# Nanobody mutants against the quinol monooxygenase YgiN

The nanobody covered a mostly helical surface on the actinomycete quinol monooxygenase YgiN, where hydrophobic side chains lay among glutamates and a histidine.

Target sequence: MTVDRGQWTLLEAQPGKGDVLAEFLRECHGLAASETGTVAWLALRLSETTFGLLATFQGEPARRVHLAGAIPAGIAHAAGELLAGEPDSRPVDILGAT

Starting nanobody sequence: DVQLQESGGGSVQAGGSLTLSCTASGLTFNYFFMGWYRQAPGKERELIATIYRRGLTFYKDSVQGRFIITRDNTGDNTKSTVTLQMNRLKPEDTAVYYCNTLGADSAEETWGQGTRVTVSS

Computed backbone of the complex, before any changes:
Amino acid sequence: MTVDRGQWTLLEAQPGKGDVLAEFLRECHGLAASETGTVAWLALRLSETTFGLLATFQGEPARRVHLAGAIPAGIAHAAGELLAGEPDSRPVDILGAT
Amino acid sequence: DVQLQESGGGSVQAGGSLTLSCTASGLTFNYFFMGWYRQAPGKERELIATIYRRGLTFYKDSVQGRFIITRDNTGDNTKSTVTLQMNRLKPEDTAVYYCNTLGADSAEETWGQGTRVTVSS
């Protein structure tokens, strides 16, 4: 089975909220670990306030389930308190994974 | 189904304290977060405090340091109770307070019916 789909999301924290956003993403990791259709879920801190999320899937149906789940809803719930702007989220194709 | 039961609202003089309670229950309930919103007359509902499953908490700036959200996870995996300790209450804290939760397997939040808090001068 091939991991061939992903979702890439950039998040920018409000000034002074970078550490809190990092802790929020650790809360999200707890949910991602139990999502059976999500092969990998990586939360990356790119700078004090800029974060990247990569979720990977075997096929599009699993990506759709993730997108309809609690993690995107939780990000939307926390956005007014944590984020400087809308998440920049896009589907990606996975060209290789090990 | 998730069921929410709120309690603890009432009237208090400015400077006083109140404790709100919210119990979420369901046979397979497992929450991502529980929290409190409030809605004053003529205003939009606003998020004031959130507690996440692993213990992270958020507070709106206007209540930071005065309100404390905590949870009680004693013994019963089918219930979760959160409390909101509200200290040094001001007349501008007057609102209907709503408990809400998002389940770990859900994209939609569940809401309580609200409990009224009145703070008089």

Numbering runs sequentially along each chain and follows no antibody scheme. At the start, the binder's CDR2 lay against the target's V20, E23, F24, E27 and L82. CDR1 reached across both helical stretches, while framework and CDR3 residues helped surround the target's H77.

All structures and binding changes were computed, and none was checked by measurement. Each mutant was made from, and compared with, the template, meaning the best design up to that point. Mutated positions always belong to the binder.

## 1. D105N

D105 in CDR3 had no stable contact with the target. With D105N applied, predicted binding was maintained, and the template was kept. The asparagine made no contact either, so the charge here probably mattered little.

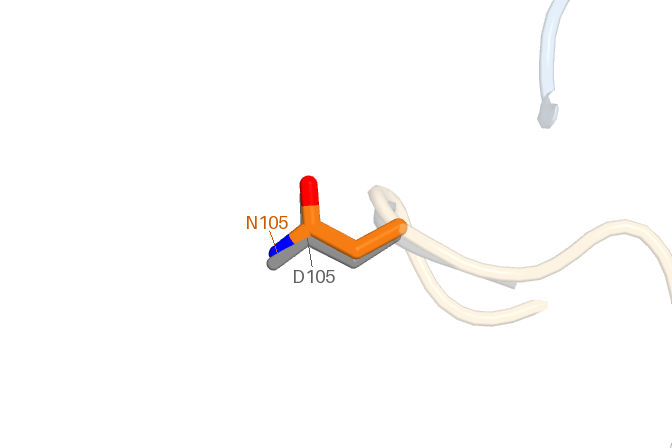
D105N, with no target residue near enough to draw; close-ups show old side chains in gray, new ones in orange and target residues in blue. The close-ups each come from a single predicted structure, whose polar contacts are dashed; the text counts only contacts that most of the models share.

## 2. G55Q and L102N

The backbone of G55 in CDR2 hydrogen-bonded to the target's E27, and L102 in CDR3 rested on its A73. Predicted binding was greatly diminished by the pair, which was discarded. The mutant could not be placed reliably on the target. Losing glycine's flexibility, losing a hydrophobic contact, or both could have been responsible.

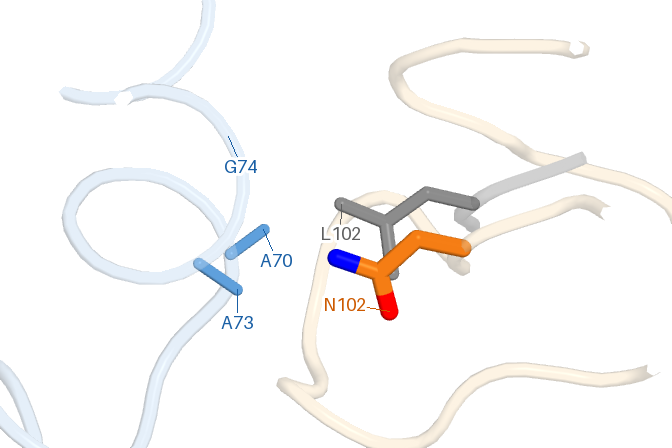
L102N with the target's A70, A73 and G74.

## 3. T50D

T50 in CDR2 only grazed the target's H77. T50D left the modelled interaction essentially undisturbed and was not adopted. The aspartate lay against H77 and hydrogen-bonded to it, but the cost of partly burying a charge may have offset that gain.

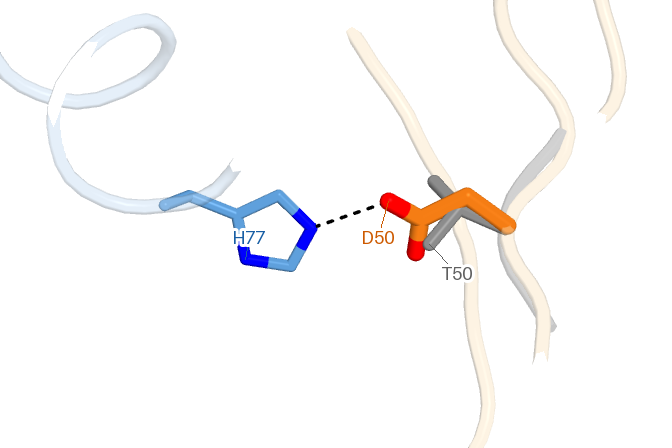
T50D with the target's H77.

## 4. F58V

F58 in CDR2 sat against the target's V20, F24 and L82. The F58V mutant was predicted to associate far more readily and became the template. Valine gave up those contacts and touched the target's E81, while the binder's T50 gained a hydrogen bond to H77. The phenyl ring may have been too bulky to let neighboring residues settle, despite its hydrophobic partners.

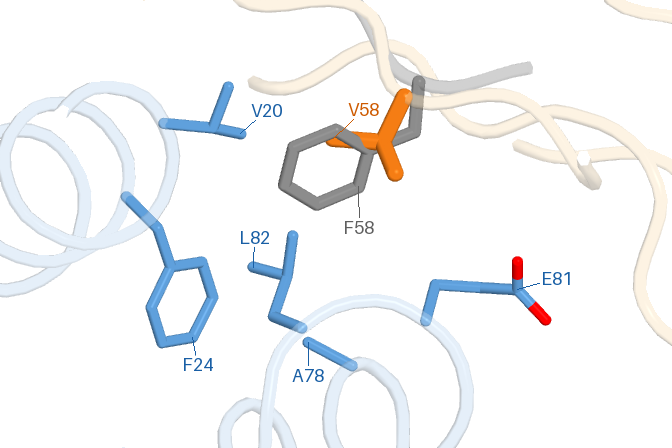
F58V with the target's V20, F24, A78, E81 and L82.

## 5. Y31I and T57I

Neither Y31 in CDR1 nor T57 in CDR2 contacted the target consistently. With both mutations, the binder was expected to bind more avidly, and this mutant became the template.

The isoleucines also stayed off the target. The binder's D61 gained a salt bridge to the target's K17, while F32 lost the target's F24 and G74, and V58 lost E81. An indirect shift in the loops was plausible, but neither mutation could be credited alone.

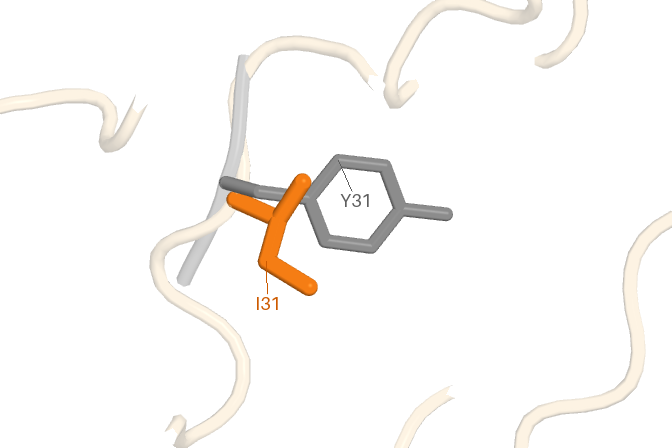
Y31I, with no target residue within drawing range.

## 6. A104S

A104 in CDR3 brushed the target's L31 and A70. Predicted affinity was neither gained nor lost through A104S, so the template stood. Serine made the same glancing contacts, suggesting room for a small polar group at this edge.

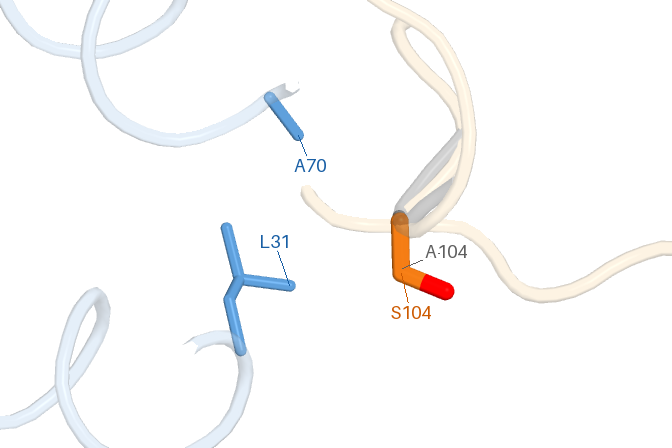
A104S with the target's L31 and A70.

## 7. R53V and A107L

R53 in CDR2 hydrogen-bonded through its backbone to the target's E27, and A107 in CDR3 lay against its G69. With these mutations applied, predicted binding was reduced, and both were dropped. V53 kept the backbone bond, but L107 only skimmed A68 and G69. Leucine may have fitted poorly, or removing a positive charge near E27 may have hurt.

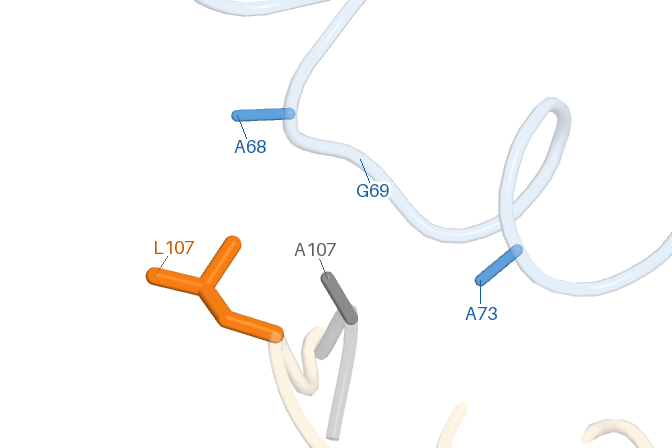
A107L with the target's A68, G69 and A73.

## 8. F32W and T50Y

F32 in CDR1 rested on the target's E27, C28 and L31, and T50 hydrogen-bonded to its H77. Modelled binding was diminished by the pair, and the template was retained.

W32 additionally reached F24, A70, I71 and G74, while Y50 lay against H77 without the hydrogen bond. The binder's Y52 gained a bond to H77, Y37 bonded to that histidine's backbone, and L47 reached E81. The larger rings may have forced a less favorable fit despite the wider contact.

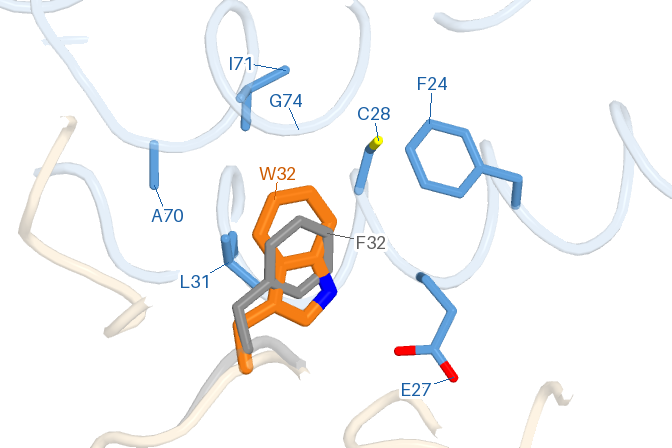
F32W with the target's F24, E27, C28, L31, A70, I71 and G74.

## 9. Y52N and R54H

In CDR2, Y52 lay against the target's F24 and E27, while R54 touched E27 and bonded to it through the backbone. These mutations severely undermined the predicted interaction and were rejected. No dependable bound arrangement emerged. Losing aromatic packing, losing a positive charge beside the glutamate, or both could explain this.

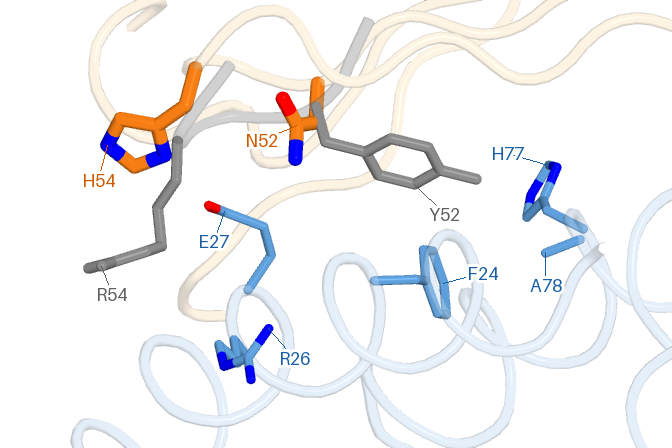
Y52N and R54H with the target's F24, R26, E27, H77 and A78.

## 10. G103F

G103 in CDR3 made only marginal contact with the target's A70. The G103F mutant was predicted to associate about as readily as the template and was not taken forward. Contact with A70 remained marginal, so the ring probably pointed away from the interface.

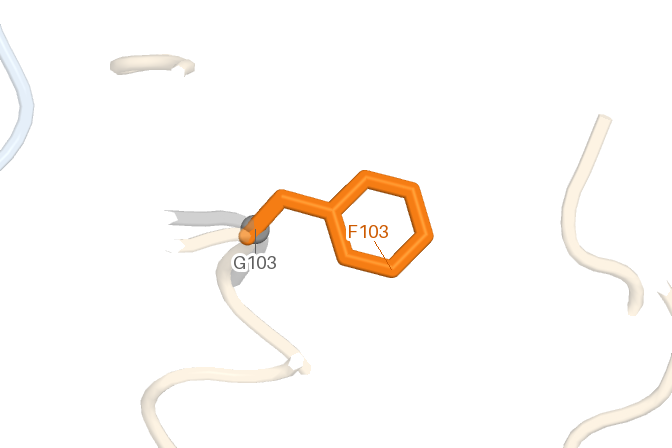
G103F, with no target residue close enough to show.

## 11. F33W and L56V

F33 in CDR1 leaned on the target's H77. L56 in CDR2 touched the target's E23, F24 and E27, with a backbone hydrogen bond to E27. With both mutations, the binder was expected to bind less avidly, and the template stayed.

W33 extended to A73 and G74, whereas V56 kept the backbone bond but lost F24. The binder's F32 lost C28 and A107 lost G69, although Y52 reached H77 and V58 reached E81. Valine may have been too short, but tryptophan could also have contributed.

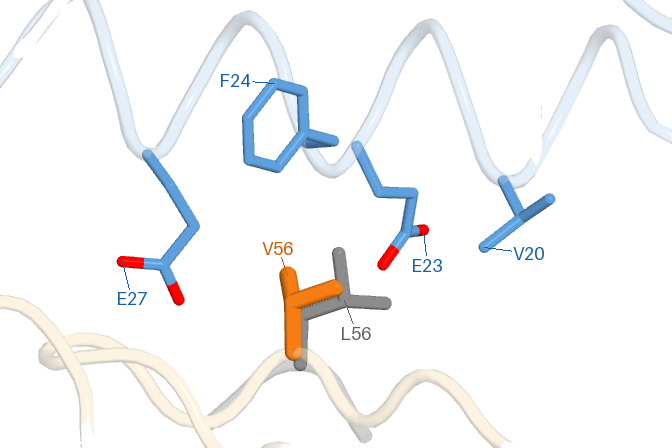
L56V with the target's V20, E23, F24 and E27.

## 12. F32Y and T50N

F32 contacted the target's E27, C28 and L31, and T50 bonded to its H77. Much predicted affinity was lost as a result of this pair, which was set aside. Y32 no longer touched C28, and N50 had no lasting contact. The binder's L47 also left H77, though E109 gained a bond to it. A hydroxyl in a largely nonpolar site, the lost bond from position 50, or both may have been costly.

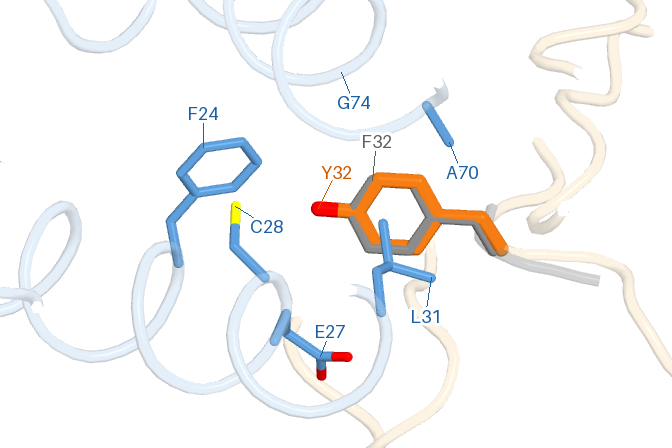
F32Y with the target's F24, E27, C28, L31, A70 and G74.

## 13. Y59T and E109G

Y59 in CDR2 grazed the target's E81, and E109 in CDR3 grazed its H77. With both mutations applied, predicted binding was maintained, and the template was unchanged. T59 still skimmed E81, G109 had no stable contact, and the binder's K60 formed a salt bridge with E81. Both original side chains appeared dispensable, at least together.

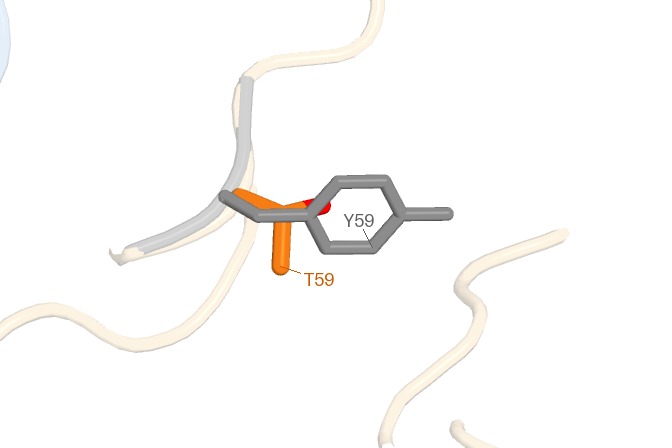
Y59T, with no target residue near enough to appear.

## 14. L56I

L56 lay against the target's E23, F24 and E27. Predicted binding was diminished by L56I, which was not kept. Isoleucine preserved the backbone bond to E27 but lost F24, and the binder's F32 lost C28, just as in the mutant carrying L56V. Leucine's shape therefore seemed important: side chains that branch next to the backbone apparently could not reach F24.

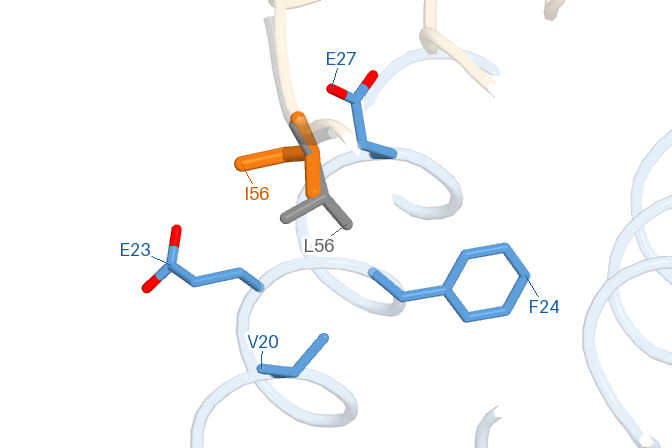
L56I with the target's V20, E23, F24 and E27.

## 15. G55L and L102D

The G55 backbone bonded to the target's E27, and L102 covered its A70 and A73. The pair badly undermined the modelled interaction and was discarded.

L55 lost the bond, and D102 came away from the target. The binder's F32 shifted from E27 toward F24 and G74, Y52 lost E27, and T50 touched H77 without bonding. As in mutant 2, a distorted CDR2 turn or a polar group facing alanines was plausible, but these positions were never changed separately.

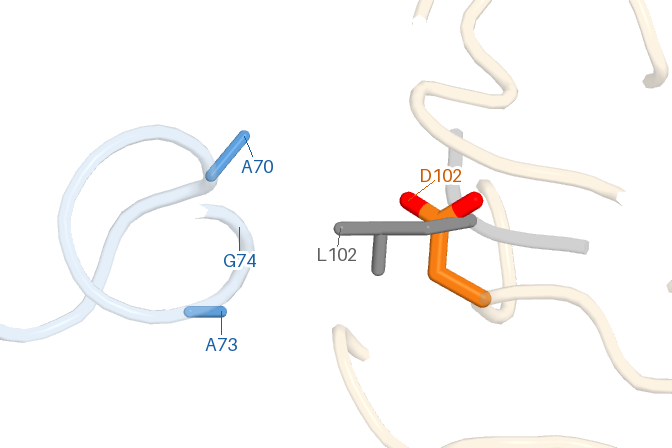
L102D with the target's A70, A73 and G74.

## 16. F33S and R53Y

F33 rested on the target's H77, and the R53 backbone bonded to its E27. This mutant was predicted to associate less readily, so the template remained.

Y53 kept the backbone bond and touched G30, but S33 lost H77, as did the binder's L47 and T50. L47 and D61 engaged E81, and F32 traded C28 for F24. Removing the ring probably loosened the cluster around H77, although losing the arginine may also have counted.

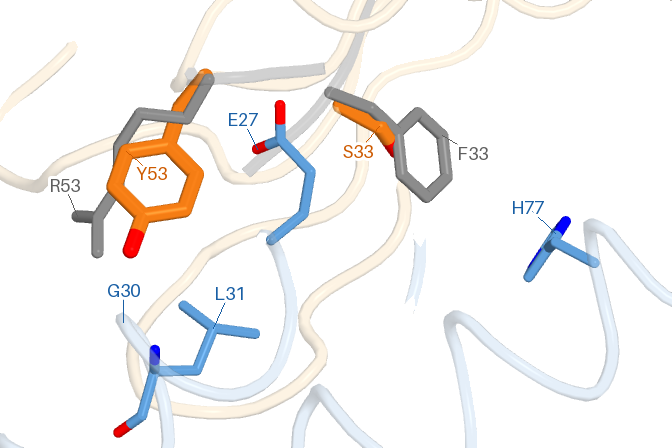
R53Y and F33S with the target's E27, G30, L31 and H77.

## 17. F33Y and A104S

F33 packed against the target's H77, while A104 brushed its L31 and A70. Predicted affinity was neither gained nor lost, and neither mutation was adopted. Both new residues kept those contacts, and the binder's E109 gained a hydrogen bond to H77. Tyrosine presumably preserved the ring packing that serine could not supply.

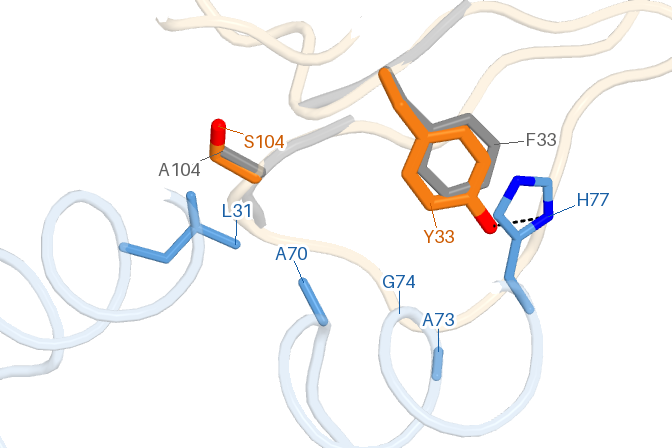
F33Y and A104S with the target's L31, A70, A73, G74 and H77.

## The best design and what the target favors

The best design was mutant 5, carrying Y31I, T57I and F58V. It had a confidently modelled interface and was predicted to bind far better than the starting nanobody.

Final sequence: DVQLQESGGGSVQAGGSLTLSCTASGLTFNIFFMGWYRQAPGKERELIATIYRRGLIVYKDSVQGRFIITRDNTGDNTKSTVTLQMNRLKPEDTAVYYCNTLGADSAEETWGQGTRVTVSS

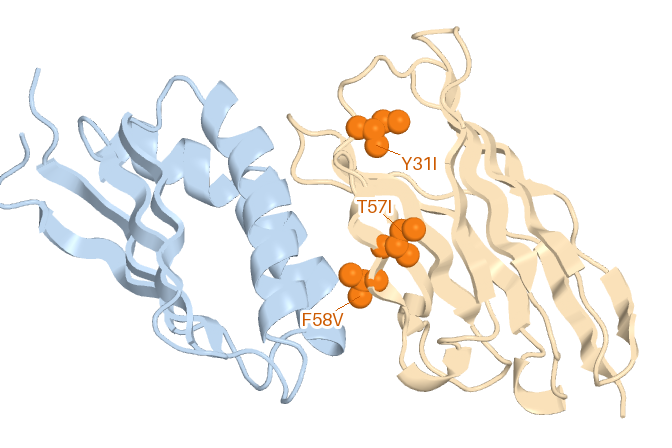
The final complex, with the target pale blue, the binder pale orange and side chains that differ from the start as orange spheres.

The predictions favored an interface built around the target's E27 and H77. The binder's backbone at positions 53 to 56 bonded to E27, with Y52 and L56 against F24. F33, Y37, L47 and T50 surrounded H77, F32 covered C28 and L31, and L102 covered A70 and A73. At the edge, D61 paired with the target's K17, though it also lay near the like-charged E81.

The clearest preferences, isolated by single mutations, were valine over phenylalanine at 58 and leucine over isoleucine at 56. Paired mutations more tentatively favored phenylalanine at 32, phenylalanine or tyrosine at 33, tyrosine at 52, arginines at 53 and 54, glycine at 55, leucine at 102 and alanine at 107. Position 50 accepted threonine or aspartate, both able to bond to H77, and positions 103 to 105 tolerated the changes tried.

The predictions argued against disturbing the CDR2 turn, putting polar groups on the hydrophobic patches, or enlarging side chains merely to add contact.